The starting design was a 115-residue nanobody modelled against a largely helical surface of a homeodomain-like domain-containing protein, with all three CDR loops taking part.

Target sequence: MEADRILNEYDLSKETAARYIDAITRMNQSETAEEIGVSRQTVNRYKNVFAEMTAQERSLLIASLAQDQFLEQATE

Starting nanobody: QLQLVESGGGLVQAGGSMRLSCAASRNFDIGWMGWHRQAPGKQRELVAKIRRGRADYADSVKGRFTISRDNTKNTVYLQMNSLKVEDTAVYYCAAFDLNSGEEYWGQGTQVTVSS

Folding the sequences together gives this model.
């Protein structure tokens, strides 16, 4: 609910956000764009959105995205 | 590039109301828009900020000021009610563009509240 509000408020795709968070810790922005299958402009927008978020918003969103990935793995 | 133009300032009696407007020169990917003010001899302070889904206010203006955005225009408004002499300041419009990652500032408009 709260994570969905944040995603909607910033016009973010849940799938793309999850992939962005994972990729950006391991590679640069150009490599991130190629890895997750979006334009470099999209990666730059995600960077600016996450920088503008409050620390609380970032933490809530990251936790929600990680929980969803964990649950998907557990049910596979 | 992106320009912000404030309007609506001027002289008003204490207890009165005033509405400020800020128009952006073109469409942009709004991260936030907002108002700051600077009184004589003081530092500039945030008054109100509107993001896509919520507004935030300085404690000193809560309940008296309302920030809003026109969905069909690149314009933000500040409705100021129950004005006090202490609200006298230059009011600046500011905005953050998600595409450029830059902040933009207007030139400011004077609001003077007389008793």
């Amino acid at each position: 609910m709260e994570a969905d509000r944040i995603l909607n408020e910033y016009d973010l795709s849940k799938e793309t956000a999850a992939r962005y968070i994972d990729a950006i810790t391991r590679m640069n922005q150009s490599e991130t764009a190629e890895e997750i299958g979006v334009s470099r402009q999209t990666v730059n927008r995600y960077k600016n959105v996450f920088a503008e978020m409050t620390a609380q918003e970032r933490s809530l969103l990251i936790a929600s995205l990680a929980q969803d990935q964990f649950l998907e793995q557990a049910t596979e | 590039q992106l320009q912000l133009v404030e309007s609506g300032g001027g002289l008003v009696q204490a207890g009165g109301s005033m509405r400020l407007s800020c128009a952006a020169s073109r469409n942009f990917d709004i991260g936030w828009m907002g108002w700051h003010r600077q009184a004589p001899g003081k530092q500039r302070e945030l008054v109100a900020k509107i993001r896509r889904g919520r507004a935030d206010y300085a404690d000193s203006v809560k309940g008296r000021f309302t920030i809003s955005r026109d969905n069909t225009k690149n314009t933000v408004y500040l409705q100021m009610n129950s004005l006090k002499v202490e609200d006298t300041a230059v009011y600046y419009c500011a905005a953050f563009d998600l595409n450029s990652g830059e902040e933009y500032w207007g030139q400011g408009t004077q609001v003077t509240v007389s008793s």

All structures and outcomes here are computed predictions of the interface, with no experiment behind them. Residues are numbered sequentially along each chain, not by an antibody scheme, and every mutation is in the binder.

In CDR1, Asp29 formed a salt bridge with target Arg45, while Trp32 lay against target Glu52 and hydrogen-bonded to it. In CDR2, Arg51 engaged target Tyr10 and Glu57, and Arg52 and Arg54 each sat near a target arginine. CDR3 rested Phe96 and Leu98 on target Glu52 and Val49 and made backbone hydrogen bonds to the same helix. This design served as the first lead.

Trial 1 made Gly53Pro and Ser100Arg, at positions that only grazed target Glu9 and Asn48. It ranked lower than the start. No reliable binding geometry emerged, leaving the cause unclear.

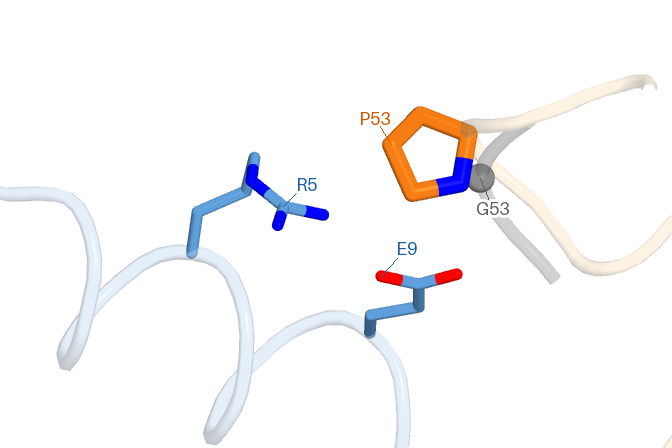
Gly53Pro overlaid on the earlier pose near target Arg5 and Glu9, with the old residue gray, the new orange and the target's residues blue. Throughout, dashed lines are the polar contacts of just the one model drawn; some don't hold up in repeat predictions, and the text doesn't count them.

Trial 2 combined Phe96Tyr and Leu98Phe, changing the side chains against target Glu52 and Val49. Predicted binding was reduced. The variant could not be placed with confidence; the added bulk may have fitted poorly along the helix.

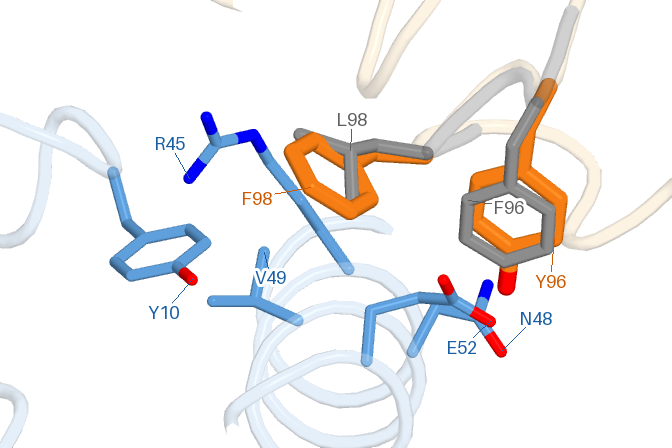
Leu98Phe and Phe96Tyr near target Asn48, Val49 and Glu52.

In trial 3, Asp29Gly removed the partner of target Arg45, and Arg52Glu reversed a charge lying against target Glu9. The pair came out behind in the prediction. Its placement was uncertain, but a lost salt bridge and repulsion between acids are both plausible costs.

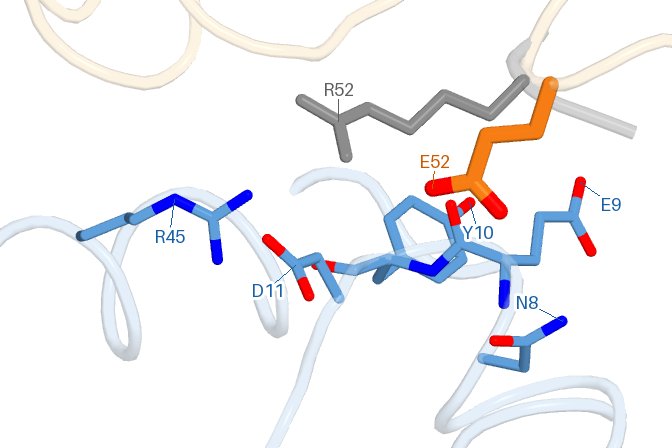
Arg52Glu overlaid on the earlier pose near target Glu9, Asp11 and Arg45.

Trial 4 shortened the side chains resting on target Glu9 and Glu52, through Arg52Asn and Phe96Leu. This was predicted to weaken binding. No dependable pose resulted, perhaps because the smaller residues covered less surface.

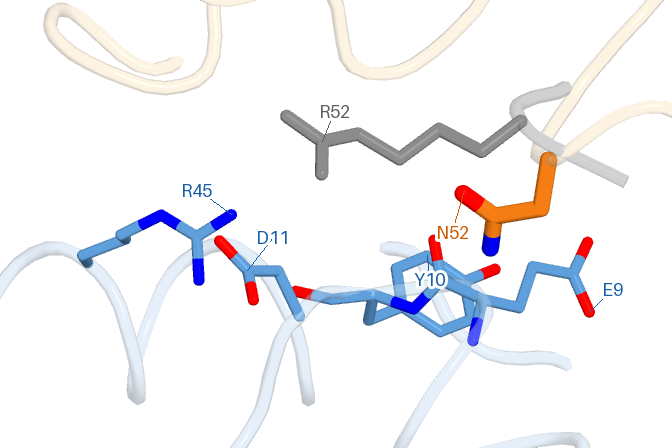
Arg52Asn overlaid on the earlier pose near target Glu9 and Arg45.

Trial 5 introduced Arg51His and Arg52His. Arg51 had hydrogen-bonded to target Tyr10 and paired with target Glu57, while Arg52 touched target Glu9. The variant ranked lower. Its contacts were unresolved, though a short, mostly neutral histidine would probably not preserve the salt bridge.

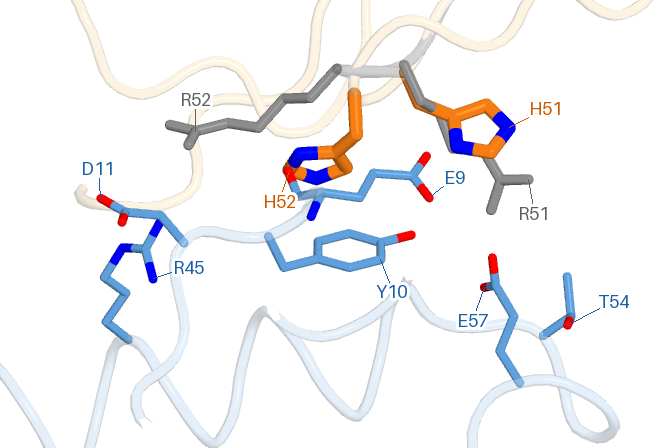
Arg51His and Arg52His overlaid on the earlier pose near target Glu9, Tyr10 and Glu57.

Trial 6 paired Arg51Lys, at the bridge to target Glu57, with Phe96Glu, at the ring against target Glu52. It was predicted to impair binding. The pose was doubtful; lysine's shorter reach or an acid beside target Glu52 could have contributed.

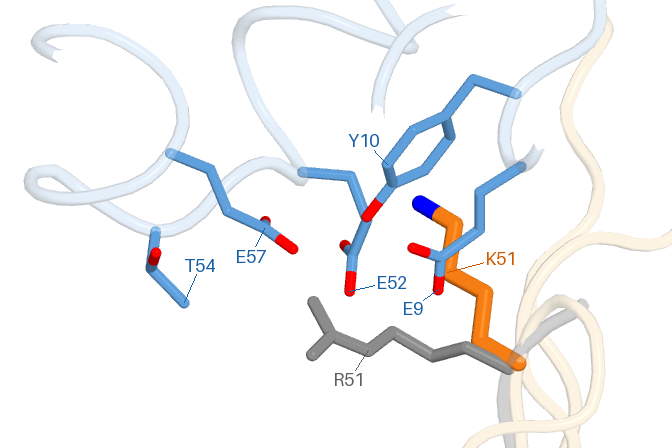
Arg51Lys overlaid on the earlier pose near target Tyr10 and Glu57.

Trial 7 made Phe96Lys and Leu98His, putting polar groups where hydrophobic ones had met target Glu52 and Val49. Predicted binding was reduced. With no clear placement, lost nonpolar contact is only a possible explanation.

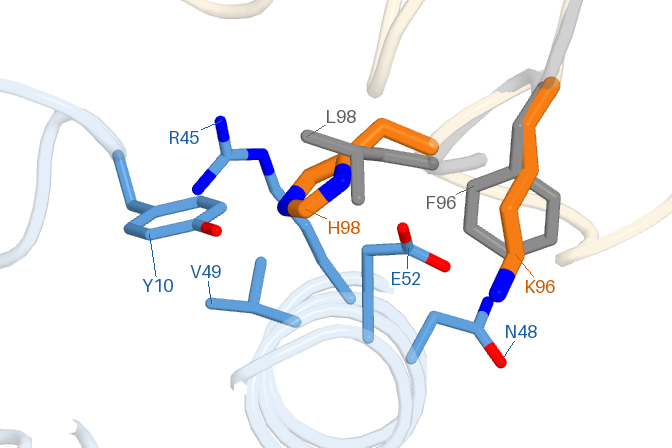
Leu98His and Phe96Lys overlaid on the earlier pose near target Val49 and Glu52.

In trial 8, Arg54Gly removed a positive charge near target Arg5, and Asn99Asp changed a residue whose backbone hydrogen-bonded to target Asn44. The design ranked lower. It yielded no trustworthy contacts to explain why.

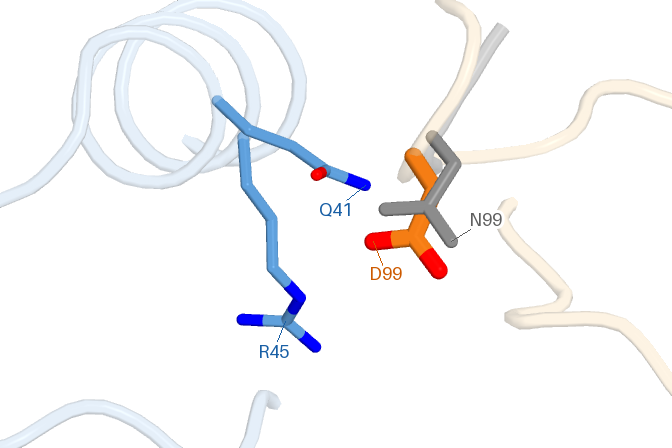
Asn99Asp near target Gln41 and Arg45.

Trial 9 combined Arg52His, at the contact with target Glu9, and Gly101Thr, where glycine skimmed target Asn48. It came out behind the starting design, still the current lead. The modelled pose was unreliable, but losing arginine beside an acidic residue may have mattered.

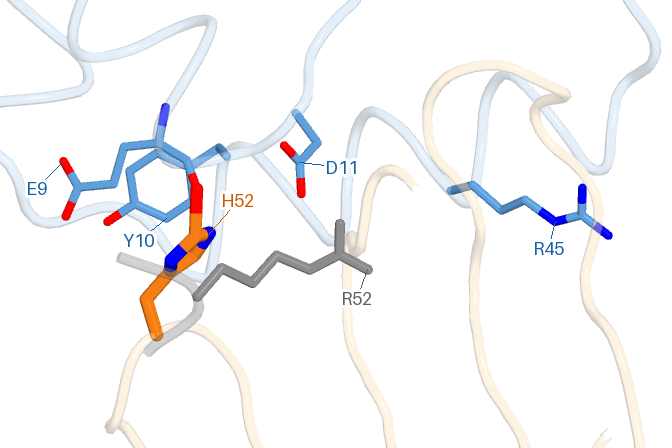
Arg52His near target Glu9, Tyr10 and Asp11.

Trial 10 made Gly31Leu and Phe96Arg. Gly31 had no consistent contact, and Phe96 lay against target Glu52. Predicted binding was greatly improved, and the variant became the current lead. Leu31 nestled among target Tyr10, Asn48, Val49 and Glu52, with a backbone hydrogen bond to that tyrosine, whereas Arg96 found no steady partner.

Elsewhere, binder Lys49 gained a salt bridge to target Glu52, and binder Arg51 and Arg52 settled against target Ile6 and Tyr10, respectively. Binder Leu98 lost its contact with target Val49, and binder Asn99 its bond to target Asn44. Leucine probably filled a partly hydrophobic space that glycine had left empty, although neither mutation was tested alone.

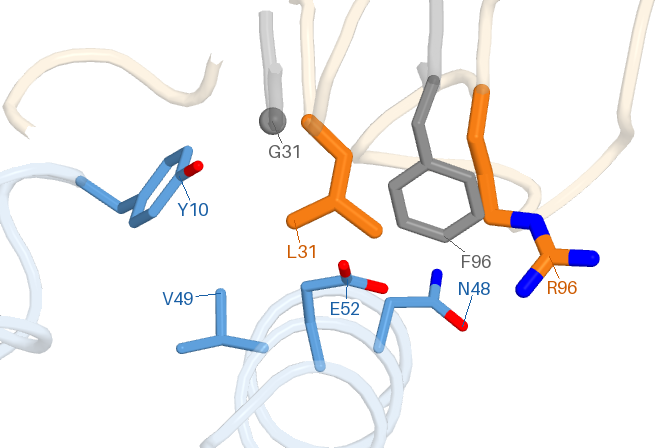
Gly31Leu and Phe96Arg near target Tyr10, Asn48, Val49 and Glu52.

Trial 11 added Gly53Pro and Ala55Thr to this lead. Gly53 brushed target Glu9, and Ala55 had no regular partner. The variant ranked far lower. It had no well-defined pose; proline and a branched neighbor may have distorted CDR2.

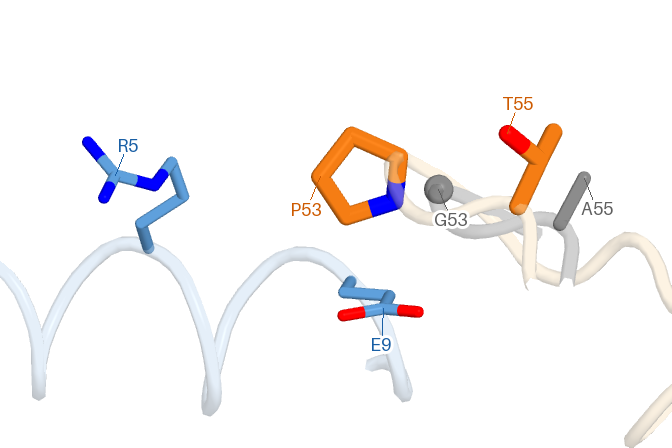
Gly53Pro and Ala55Thr near target Arg5 and Glu9.

Trial 12 repeated Gly53Pro and Ser100Arg on the current lead, where the old residues still lightly touched target Glu9 and Asn48. Predicted binding was sharply reduced. Again the geometry was too uncertain to supply a reason.

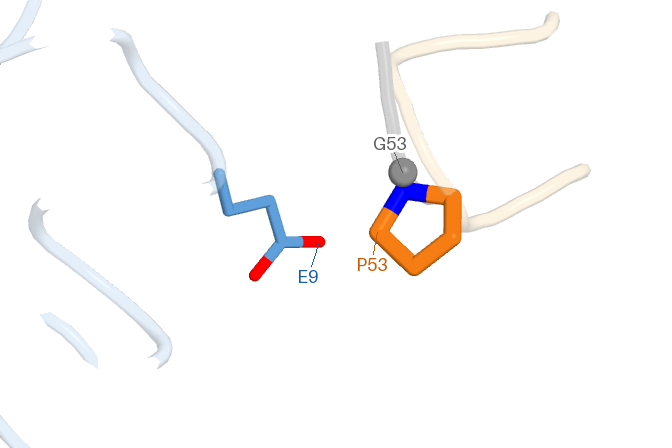
Gly53Pro near target Glu9.

Trial 13 joined Gly53Pro, at the edge of target Glu9, with Asp56Glu, at a position lacking steady contact. It came out far behind in the prediction. No credible pose showed whether the stiffer backbone or the longer acid was responsible.

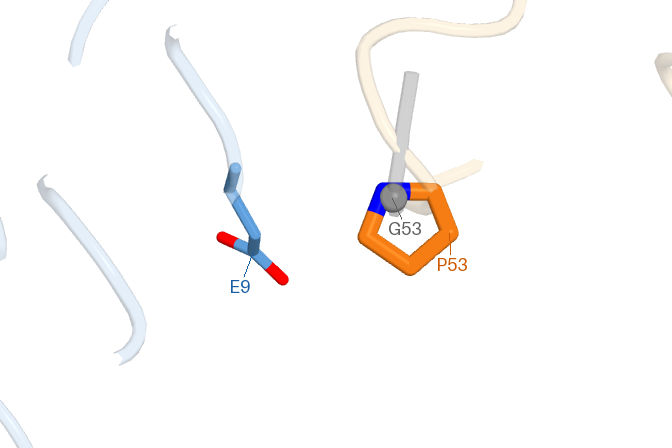
Gly53Pro beside target Glu9.

In trial 14, Asp29Ser removed the charge paired with target Arg45, and Gly101Gln added a side chain near target Asn48. This was predicted to weaken binding greatly. The new contacts were undetermined, but as in trial 3, losing the salt bridge was a plausible cost.

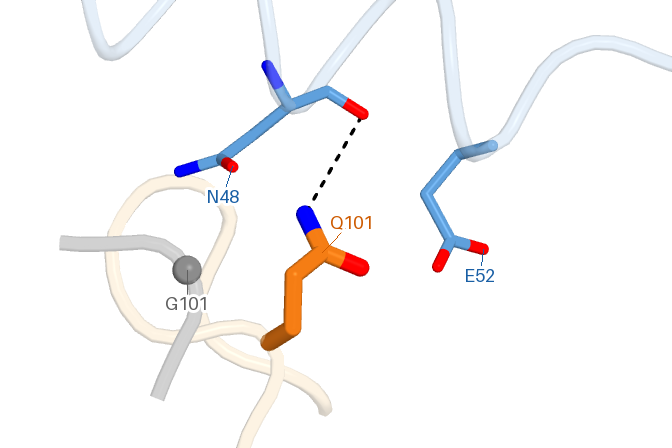
Gly101Gln near target Asn48 and Glu52.

Trial 15 made Ile30Val and Leu31Tyr. Ile30 only grazed target Tyr10, while Leu31 sat between that ring and target Asn48, Val49 and Glu52. The design ranked far lower. It could not be placed reliably, possibly because tyrosine was too large for the space.

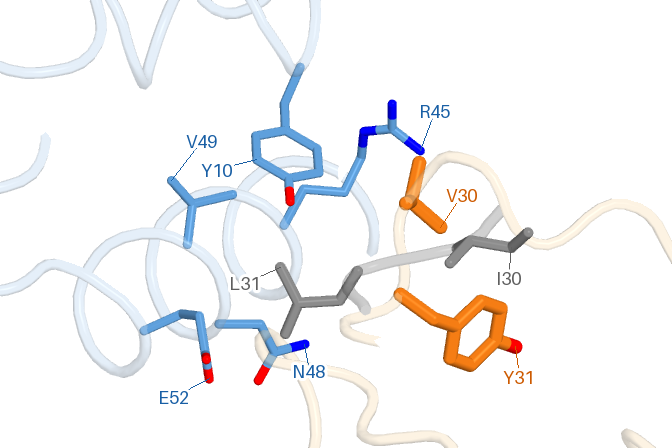
Leu31Tyr and Ile30Val overlaid on the earlier pose near target Tyr10 and Val49.

Trial 16 changed the same leucine with Leu31Phe and added Arg52Glu. In the current lead, Arg52 lay along target Glu9 and Tyr10, hydrogen-bonded to the former's backbone and formed a salt bridge with target Asp11. The pair was predicted to impair binding severely. No pose was convincing; aromatic crowding and charge repulsion are both candidate causes.

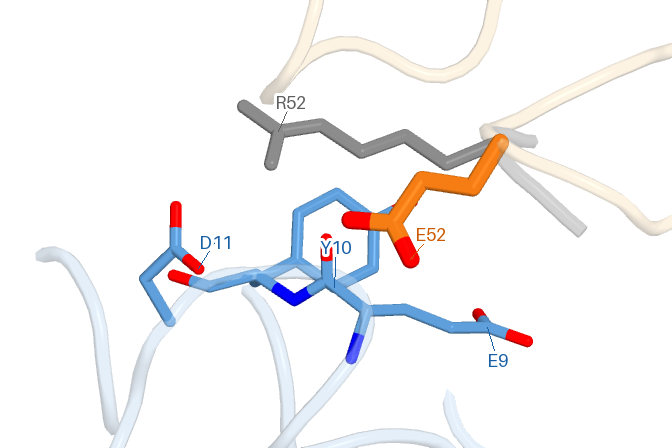
Arg52Glu overlaid on the earlier pose near target Glu9, Tyr10 and Asp11.

Trial 17 combined Arg52Ser, at that same network, with Arg54Asp, where arginine now faintly touched target Thr54 and Glu57. Predicted binding was greatly reduced. Ser52 kept only the contact with target Glu9. Asp54 formed a salt bridge with target Arg5 but also sat near target Glu9 and Glu57. The new bridge apparently could not offset that repulsion and the lost Arg52 interactions.

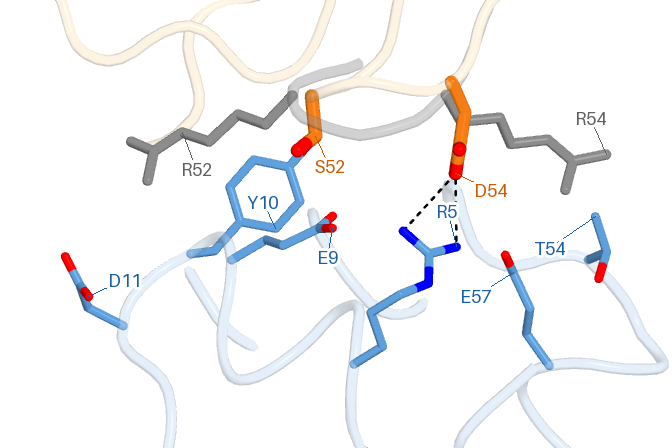
Arg52Ser and Arg54Asp near target Arg5, Glu9, Asp11 and Glu57.

Trial 18 made Gly53Pro and Arg54Gly, replacing residues with only glancing contacts, the first to target Glu9 and the second to target Thr54 and Glu57. It ranked higher and became the current lead. Pro53 pressed against target Ile6, Glu9 and Tyr10, Gly54 made no lasting contact, and binder Arg51 left target Ile6. Every earlier Pro53 variant had kept Arg54 and ranked lower, so a flexible neighboring glycine may have let the ring settle in. Those variants carried other mutations too, which leaves this an inference.

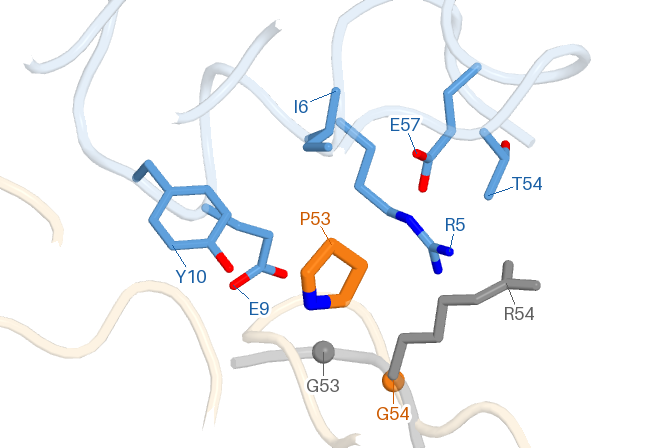
Gly53Pro and Arg54Gly near target Ile6, Glu9 and Tyr10.

Trial 19 introduced Trp32Arg and Arg51Leu. Trp32 had rested on and hydrogen-bonded to target Glu52, while Arg51 bonded to that residue's backbone and paired with target Glu57. The variant came out far behind the current lead in the prediction. Its placement was unresolved, but leucine cannot make arginine's polar contacts, and losing the tryptophan ring may have added to the cost.

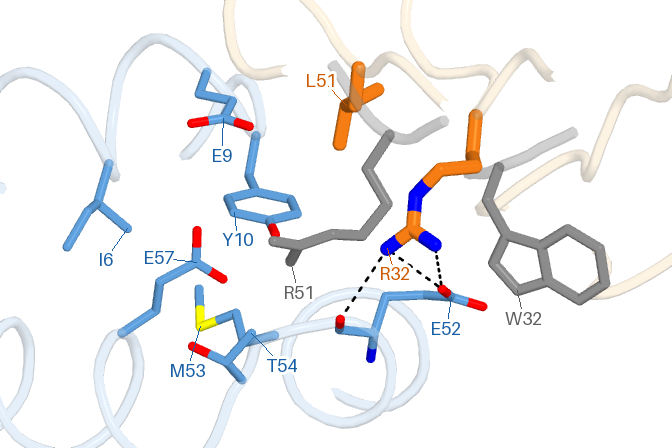
Arg51Leu and Trp32Arg near target Glu52 and Glu57.

The best design overall came from trial 18 and carried Gly31Leu, Gly53Pro, Arg54Gly and Phe96Arg. It ranked far higher than the start, with moderate confidence in its predicted interface.

Final nanobody: QLQLVESGGGLVQAGGSMRLSCAASRNFDILWMGWHRQAPGKQRELVAKIRRPGADYADSVKGRFTISRDNTKNTVYLQMNSLKVEDTAVYYCAARDLNSGEEYWGQGTQVTVSS

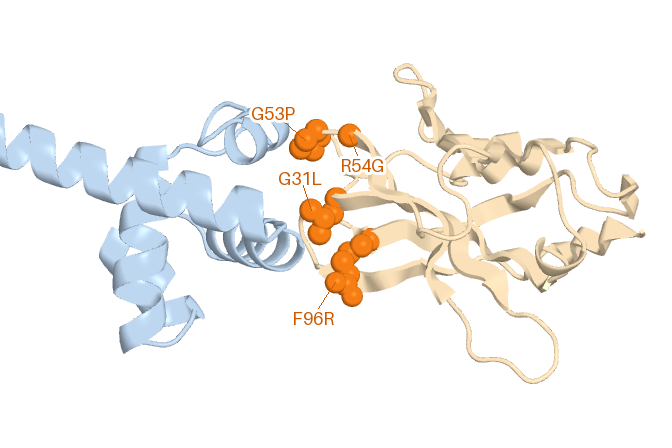
The whole final complex, with the target pale blue, the binder pale orange and side chains that differ from the start as orange spheres.

The predictions favor a binder that surrounds target Tyr10 with aliphatic side chains: leucine at 31, proline at 53 accompanied by glycine at 54, and leucine at 98. Complementary charges bordered this core in the final model, with binder Asp29 paired to target Arg45, binder Arg51 to target Glu57 and binder Arg52 to target Asp11. Target Glu52 was held by binder Trp32 and Lys49, now joined by a salt bridge from binder Arg96, while binder Asn99 touched target Gln41 and hydrogen-bonded to target Arg45.

The predictions disfavor aromatic rings at binder position 31, removing the acid at 29, replacing the arginines at 51 or 52, and proline at 53 without the adjacent glycine. Because mutations always came in pairs, these preferences describe combinations more securely than single residues.